Scientist: How does an antibody grip a patch of strands and loops that mixes exposed backbone, small hydrophobic side chains and charges? Polar groups there give up water on binding and need partners in return. The target is a bacterial acyltransferase: MNGALVMAEERIEIGSHCLISWNVGIADSDFHPLAPAQRIIDAHALAPFFKDRPPRPALRTAPVIISDNVWIGMNAIILKGVTIGENSVVAAGAVVTKSVPANVVVAGNPAVVTKQLDAS

The starting antibody Fv is: VH: QVQLQQSGPRLVRPSQTLSLTCAISGDSITTRGEAWSWIRQSPSRGLEWLGRTTYFDSWTRDYAVSVKSRITVNPDTSRNQFTLQLNSVTPEDTALYYCARGIYPGVALYFDYWGQGTLVTVSS VL: QSALTQPASVSGSPGQSITISCTGTSSVIAFLDSLSWYQQHPDKAPKVLLYDVNERPSGVSSRFSGSKSGNTASLTISGLQAEDQADYHCSSPTGSSNSVFGGGTKLTVL

Computed backbone of the complex, before any changes:
């Protein structure tokens, strides 16, 4: 099933009255190290056939918080350490790399504010 | 080249309305995504954001919780200016008032141009 | 009880580097990647030095730099000059649409 993917290594919190559409990705980690040598080690650690598998390199994590009444459009991606403020909308296909204040619409990759909403 | 010029009274009596105007040159108040803001400064509280009006597809307003019941920020597109109205003032509203332009480089505002400041005293 | 805490004062001698800290509470810590810094000379309006932690607007000297570690953002002034004597303020968004300011730091150039 290709529904929403929530990948928690540390913590993901979702508030009340949120609408999370199809194919949304929410992850609180980088999944793999950026350093090339460390990434090779991680690939070996994860190989199912490798008998002497090394331990995984440490992952960078940061919690993700989805506040109340947030709407996340289809195919959007929420990256580690992001808090989405209440009532905000993440447009379809957006890639949210930084925390979003309340009462805005963000769009694009990286996501930027494209509209302000009235809080009511 | 963007300049914000403030005007308004320096003395206001308690319970009256404080009204200030910020005139803009070198930019249009209807430039999409710019937030026209009021910020005040006092010795006891430092810099304190009060509110803003922002134009995207229409005008929206955001106000600090501490003043939300008393504040109005209005644009005046014909004069390229915006106003602060703060009702029912008390001596605790005595401060140096600034207007400022807020801009979004991405997801959050910063204030790149400021007015010259207006010291408003609330006293009987 | 401020959401952003700054030291009340710092001092340095001409030519030195100094650092001013701005520490966020839980209400702003997630938003510190959007933190901005302002310089304010006596009787003058604040002037933006940095936004998004370390981005310099056009016309701001490269002597001003920023960083963030954990819940603390830092402004560093290298090659300290007499005209750097001023008040310095940090500011951050919050999750409730407010912008908040730190209490300010007075820099004295000895």
């Amino acid at each position: 099933m290709n529904g929403a993917l929530v990948m928690a290594e540390e913590r993901i919190e979702i508030g009340s009255h949120c609408l999370i559409s199809w194919n949304v990705g929410i992850a609180d980690s980088d999944f793999h190290p950026l350093a090339p040598a460390q990434r090779i080690i991680d690939a070996h650690a994860l190989a199912p056939f490798f008998k002497d598998r090394p331990p995984r390199p440490a992952l960078r994590t940061a919690p993700v918080i989805i506040s109340d009444n947030v709407w996340i459009g289809m195919n959007a991606i929420i990256l580690k350490g992001v808090t989405i403020g209440e009532n905000s909308v993440v447009a379809a296909g957006a890639v949210v790399t930084k925390s979003v204040p309340a009462n805005v619409v963000v769009a694009g990759n990286p996501a930027v504010v494209t509209k302000q909403l009235d809080a009511s | 080249q963007v300049q914000l010029q403030q005007s308004g009274p320096r003395l206001v009596r308690p319970s009256q309305t404080l009204s200030l105007t910020c005139a803009i040159s070198g930019d249009s108040i209807t430039t999409r995504g710019e937030a026209w803001s009021w910020i005040r400064q006092s010795p006891s509280r430092g810099l304190e954001w009060l509110g803003r009006t922002t134009y995207f597809d229409s005008w929206t307003r955001d106000y600090a919780v501490s003043v939300k019941s008393r504040i109005t920020v209005n644009p005046d597109t014909s004069r390229n200016q915006f106003t602060l109205q703060l009702n029912s003032v008390t001596p605790e509203d005595t401060a140096l008032y600034y207007c400022a332009r807020g801009i979004y480089p991405g997801v959050a505002l910063y204030f790149d141009y400021w007015g010259q400041g207006t010291l408003v005293t609330v006293s009987s | 009880q401020s959401a952003l805490t700054q030291p009340a004062s710092v001092s340095g001698s001409p030519g030195q580097s100094i650092t001013i800290s701005c520490t966020g509470t839980s209400s702003v810590i997630a938003f510190l990647d959007s933190l901005s810094w302002y310089q304010q000379h006596p009787d003058k309006a604040p002037k933006v030095l940095l936004y998004d932690v370390n981005e310099r607007p056009s016309g701001v000297s490269s002597r001003f730099s920023g960083s963030k570690s954990g819940n603390t953002a830092s402004l560093t002034i290298s090659g300290l000059q007499a005209e750097d004597q001023a008040d310095y303020h940090c500011s951050s968004p919050t999750g409730s649409s407010n912008s908040v300011f730190g209490g300010g730091t007075k820099l004295t150039v000895l």

Colleague: Every structure and outcome here is a computational estimate, with nothing measured. H: and L: mark the antibody's heavy and light chains, and target residues have no prefix. Numbering is sequential along each chain.

Scientist: H:Tyr104, in CDR-H3, rests against Val113. Could you say whether H:Tyr104Phe is favourable for binding?

Colleague: Yes, it is predicted to be, and it becomes the baseline. The ring still meets Val113, while H:Arg52 and H:Thr54 gain contact with Gln116 and the H:Thr60 backbone hydrogen-bonds to it. Shedding the hydroxyl may suit this hydrophobic spot and let CDR-H2 settle closer.

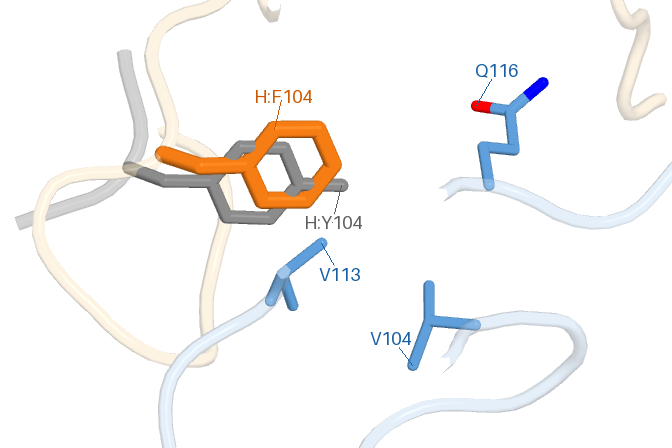
H:Tyr104Phe, with the old side chain gray, the new one orange, and target residues Val104, Val113 and Gln116 blue. Only one of the repeated predictions is pictured each time, with dashes for its possible hydrogen bonds; the text goes by what most predictions agree on, which may be fewer bonds.

Scientist: L:Asn98, in CDR-L3, grazes Ala102. Does L:Asn98Val improve binding?

Colleague: No, predicted binding is worse. Valine finds no lasting contact, and H:Thr60 loses hydrogen bonds to Gln116, so the mutation may shift how the whole antibody sits.

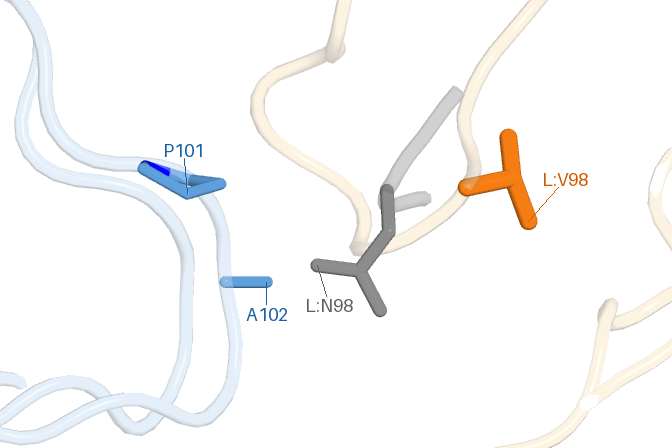
L:Asn98Val near Pro101 and Ala102.

Scientist: H:Thr60, in CDR-H2, hydrogen-bonds to the side chain and backbone of Gln116 and lies along Gln116, Leu117 and Asp118. Suppose H:Thr60Val is introduced. What happens?

Colleague: Binding would probably weaken. Valine touches the same residues but makes none of the hydrogen bonds. Since it is nearly threonine's shape, the missing hydroxyl is the likely cause.

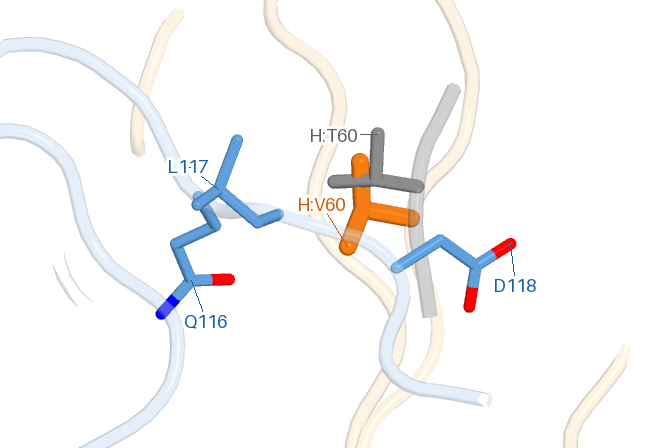
H:Thr60Val beside Gln116, Leu117 and Asp118.

Scientist: H:Pro105, in CDR-H3, has no stable contact with the target. Is H:Pro105Lys a favourable change?

Colleague: Yes, the prediction is favourable, and it joins the baseline. Lysine finds no regular partner either, though the H:Arg61 backbone gains a hydrogen bond to Asp118. Removing proline might relax the loop, but local contacts don't explain the gain.

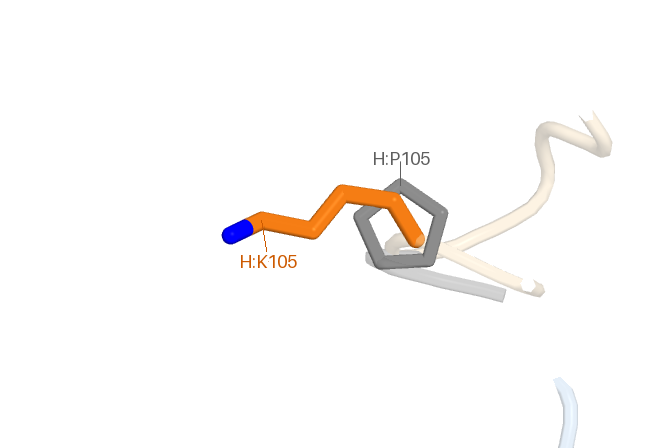
H:Pro105Lys, with no target residue close enough to draw.

Scientist: Next door, H:Gly106 forms a main-chain hydrogen bond with the backbone of Val113. Does H:Gly106Tyr improve binding?

Colleague: No, it makes modelled binding worse. That bond survives and the ring reaches Val112, but framework residue H:Lys68 loses its hydrogen bond to the Ala119 backbone. The added bulk, or the loss of glycine's flexibility, may disturb the wider fit.

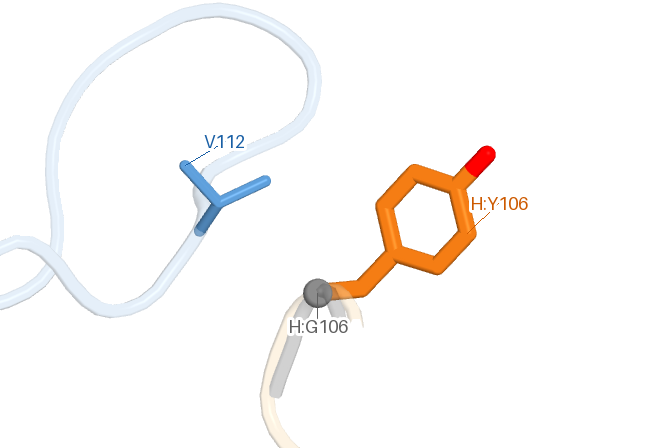
H:Gly106Tyr beside Val112.

Scientist: H:Arg32, in CDR-H1, hydrogen-bonds to the backbone of Thr114. What would happen with H:Arg32Gly?

Colleague: Little change is predicted, so the baseline keeps arginine. Glycine loses hold of the target, and H:Thr60 no longer nestles against Gln116. The arginine's bond may only just repay the cost of immobilising a long side chain.

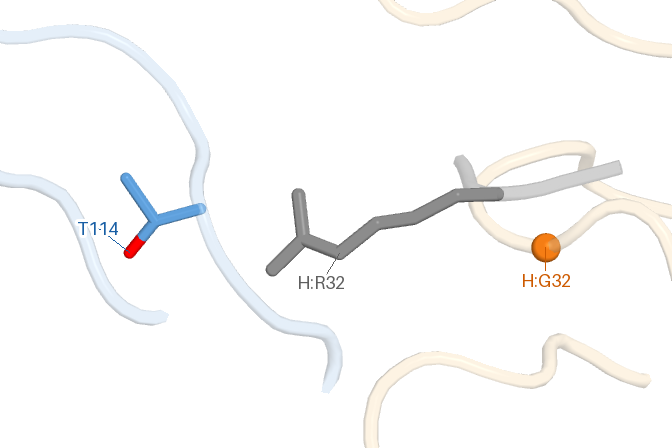
H:Arg32Gly near Thr114.

Scientist: In the current baseline, L:Asn98 brushes Pro101 and Ala102. Would you call L:Asn98Trp favourable?

Colleague: No, it is computed to be unfavourable. Despite its size, tryptophan makes no persistent contact, and the H:Thr60 backbone loses its bond to Gln116. As valine also fares worse, this loop may prefer a small polar residue here.

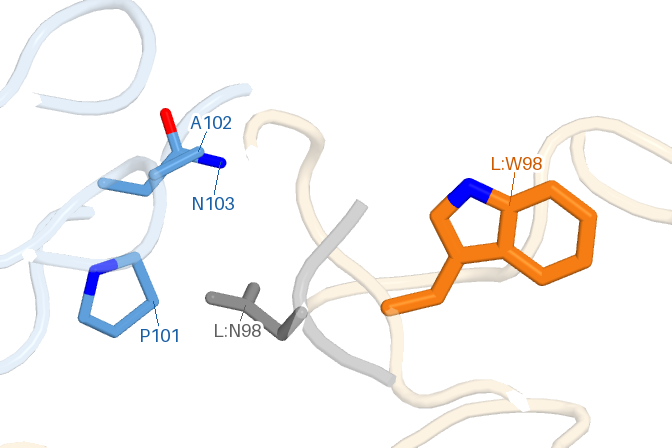
L:Asn98Trp near Pro101, Ala102 and Asn103.

Scientist: H:Thr60 still has its hydrogen bonds to Gln116 and its contacts through to Asp118. Does H:Thr60His improve binding?

Colleague: No, predicted binding is far worse. Histidine touches Gln116 and bonds to its backbone and to Asp118, but gives up the other Gln116 bonds and the close fit along Leu117 and Asp118. Polarity alone seems insufficient, probably because the ring cannot reproduce threonine's compact geometry.

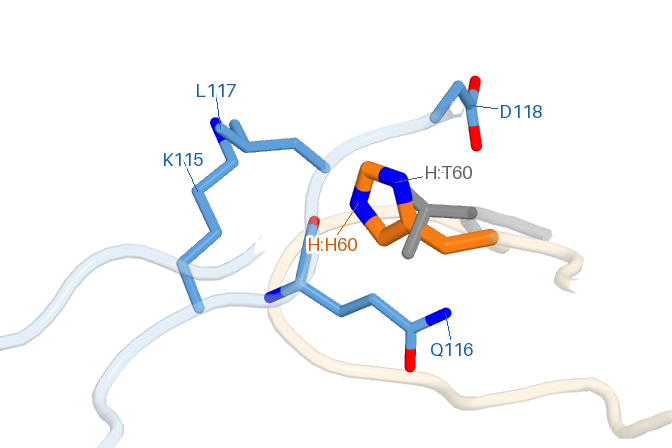
H:Thr60His with Lys115, Gln116, Leu117 and Asp118.

Scientist: H:Arg32 bonds to the Thr114 backbone, and H:Phe104 leans on Val113. Suppose one round combines H:Arg32Asn and H:Phe104Tyr. What follows?

Colleague: Binding is expected to weaken. Asparagine has no steady partner, while tyrosine stays on Val113, joined by H:Phe56. The H:Thr60 backbone bond to Gln116 goes, as do the H:Lys68 bond to Ala119 and the packing of H:Asp62 against Asn103. The first round makes the restored hydroxyl a suspect, but asparagine may contribute.

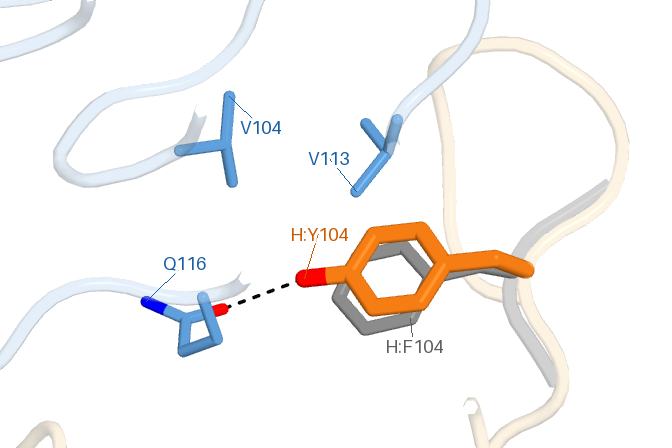
H:Phe104Tyr with the target's Val104, Val113 and Gln116.

Scientist: L:Asp33, in CDR-L1, only skims Lys98, and L:Ser96, in CDR-L3, skims Glu86 and Ala102. Are L:Asp33Ser and L:Ser96Asp favourable together?

Colleague: No, the pair is predicted to be strongly unfavourable. Those faint contacts persist and L:Ser97 gains contact with Ala102, but H:Thr60 loses hydrogen bonds to Gln116, and H:Arg61 its backbone bond with Ala119. Removing a negative charge near lysine and adding one near glutamate could both cost something, and this round cannot separate them.

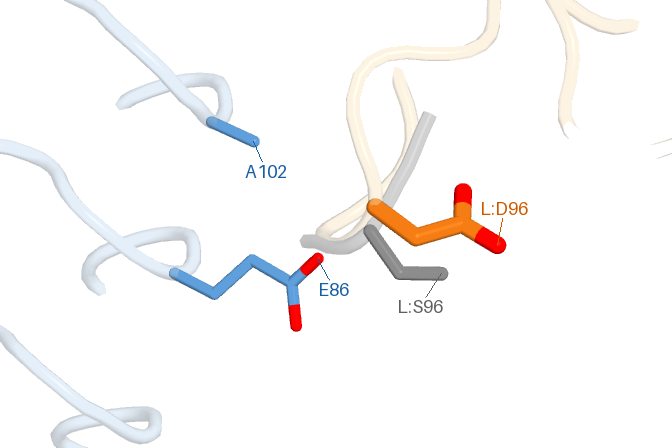
L:Ser96Asp near Glu86 and Ala102.

Scientist: L:Asp52, in CDR-L2, forms a salt bridge with Lys98 in the starting design but now hardly reaches it. L:Gly95, in CDR-L3, pairs backbone to backbone with Glu86. Do L:Asp52Glu and L:Gly95Lys improve binding?

Colleague: Yes, in the prediction, and both enter the baseline. The new glutamate still only grazes Lys98. The new lysine keeps the Glu86 bond and lies against Thr83, while H:Arg61 gains contact with Ser120. Extra packing and a positive charge near Glu86 may help, though neither mutation can take the credit alone.

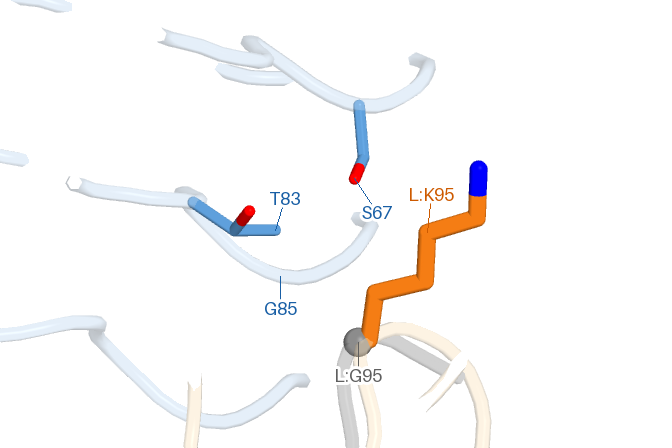
L:Gly95Lys with Ser67, Thr83 and Gly85.

Scientist: H:Val107, in CDR-H3, sits against Lys98. What would H:Val107Trp do?

Colleague: It would probably weaken binding. Tryptophan also meets Lys98, and H:Phe104 gains contact with the target's Val104, so the contacts don't explain the loss. The large ring may be awkward to accommodate.

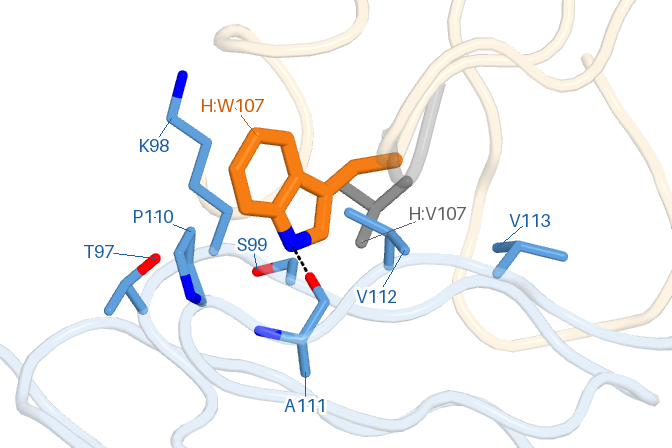
H:Val107Trp with nearby target residues including Lys98, Ser99, Ala111 and Val113.

Scientist: H:Arg52, in CDR-H2, presses against Gln116 and hydrogen-bonds to it. Could you say whether H:Arg52Gln is favourable?

Colleague: It is predicted to be neutral, so arginine stays. Glutamine keeps a hydrogen bond but loses the packing, while H:Asp62 comes up against Gln116. Hydrogen bonding may matter more here than charge.

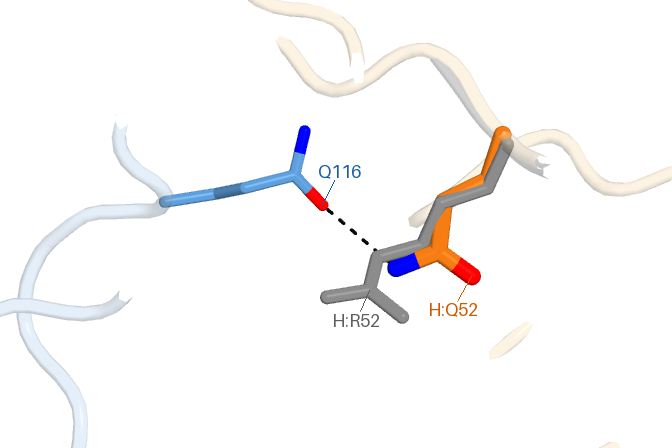
H:Arg52Gln beside Gln116.

Scientist: H:Thr60 bonds to Gln116 and touches it, Leu117 and Asp118, while L:Lys95 touches Thr83 and bonds to the Glu86 backbone. Does combining H:Thr60Leu with L:Lys95Phe improve binding?

Colleague: No, computed binding is far worse. Leucine keeps Leu117 and Asp118 but loses Gln116 entirely. Phenylalanine retains the backbone bond and leans on Glu86 instead of Thr83. H:Phe104 picks up Val104 and Gln116, and L:Pro93 picks up Pro101, but H:Arg32 lets go of Thr114 and H:Arg61 of Ser120. Losing threonine's hydrogen bonds probably contributes, given the earlier rounds, though each mutation's share is unknown.

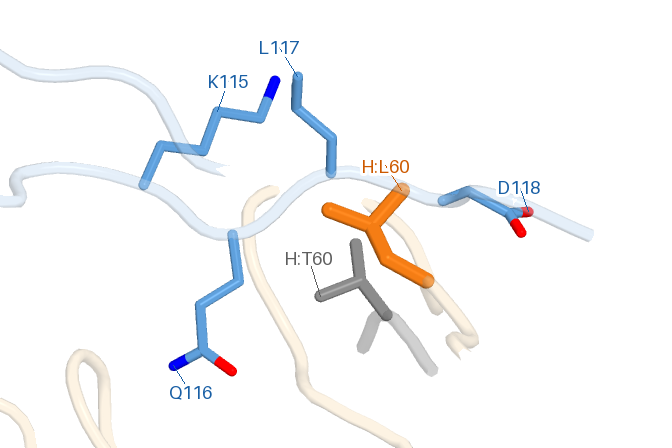
H:Thr60Leu with Lys115, Gln116, Leu117 and Asp118.

Scientist: Which variant ranks highest overall?

Colleague: The one carrying H:Tyr104Phe, H:Pro105Lys, L:Asp52Glu and L:Gly95Lys. Its predicted binding is far better than the starting design's, and its interface is modelled with confidence. Its sequence is: VH: QVQLQQSGPRLVRPSQTLSLTCAISGDSITTRGEAWSWIRQSPSRGLEWLGRTTYFDSWTRDYAVSVKSRITVNPDTSRNQFTLQLNSVTPEDTALYYCARGIFKGVALYFDYWGQGTLVTVSS VL: QSALTQPASVSGSPGQSITISCTGTSSVIAFLDSLSWYQQHPDKAPKVLLYEVNERPSGVSSRFSGSKSGNTASLTISGLQAEDQADYHCSSPTKSSNSVFGGGTKLTVL

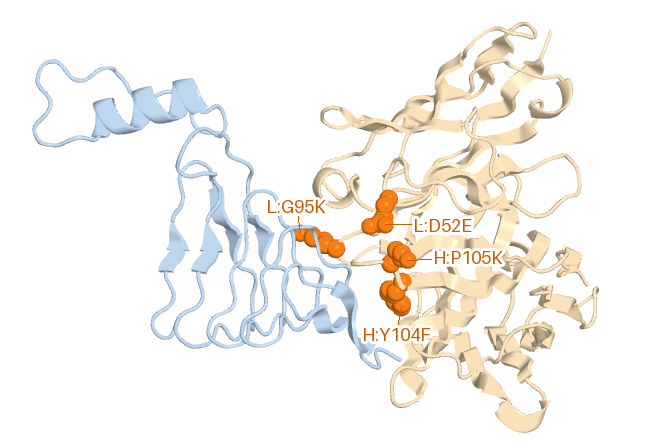
The whole final complex, with the target pale blue, the binder pale orange and side chains that differ from the start as orange spheres.

Scientist: What does this target want from a binder?

Colleague: The predictions favour a polar network around Gln116, made by H:Thr60, H:Thr54 and H:Arg52. Position H:60 prefers threonine's compact hydroxyl, whereas H:52 accepts arginine or glutamine. Alongside, H:Phe56 covers Thr114 to Gln116 and H:Asp57 forms a salt bridge with Lys115, though neither is varied.

In CDR-H3, they favour phenylalanine at H:104 against Val113, lysine over proline at H:105, and the small H:Gly106 and H:Val107. In the light chain, L:Ala30 and L:Phe31 hold the region around Ser99, and L:Glu52 with L:Lys95 is favoured as a pair.

They argue against replacing H:Thr60, placing large aromatics at H:106 or H:107, making L:98 hydrophobic, or combining L:Asp33Ser with L:Ser96Asp. An added local contact can accompany lost hydrogen bonds elsewhere, so judge each mutation across the whole interface.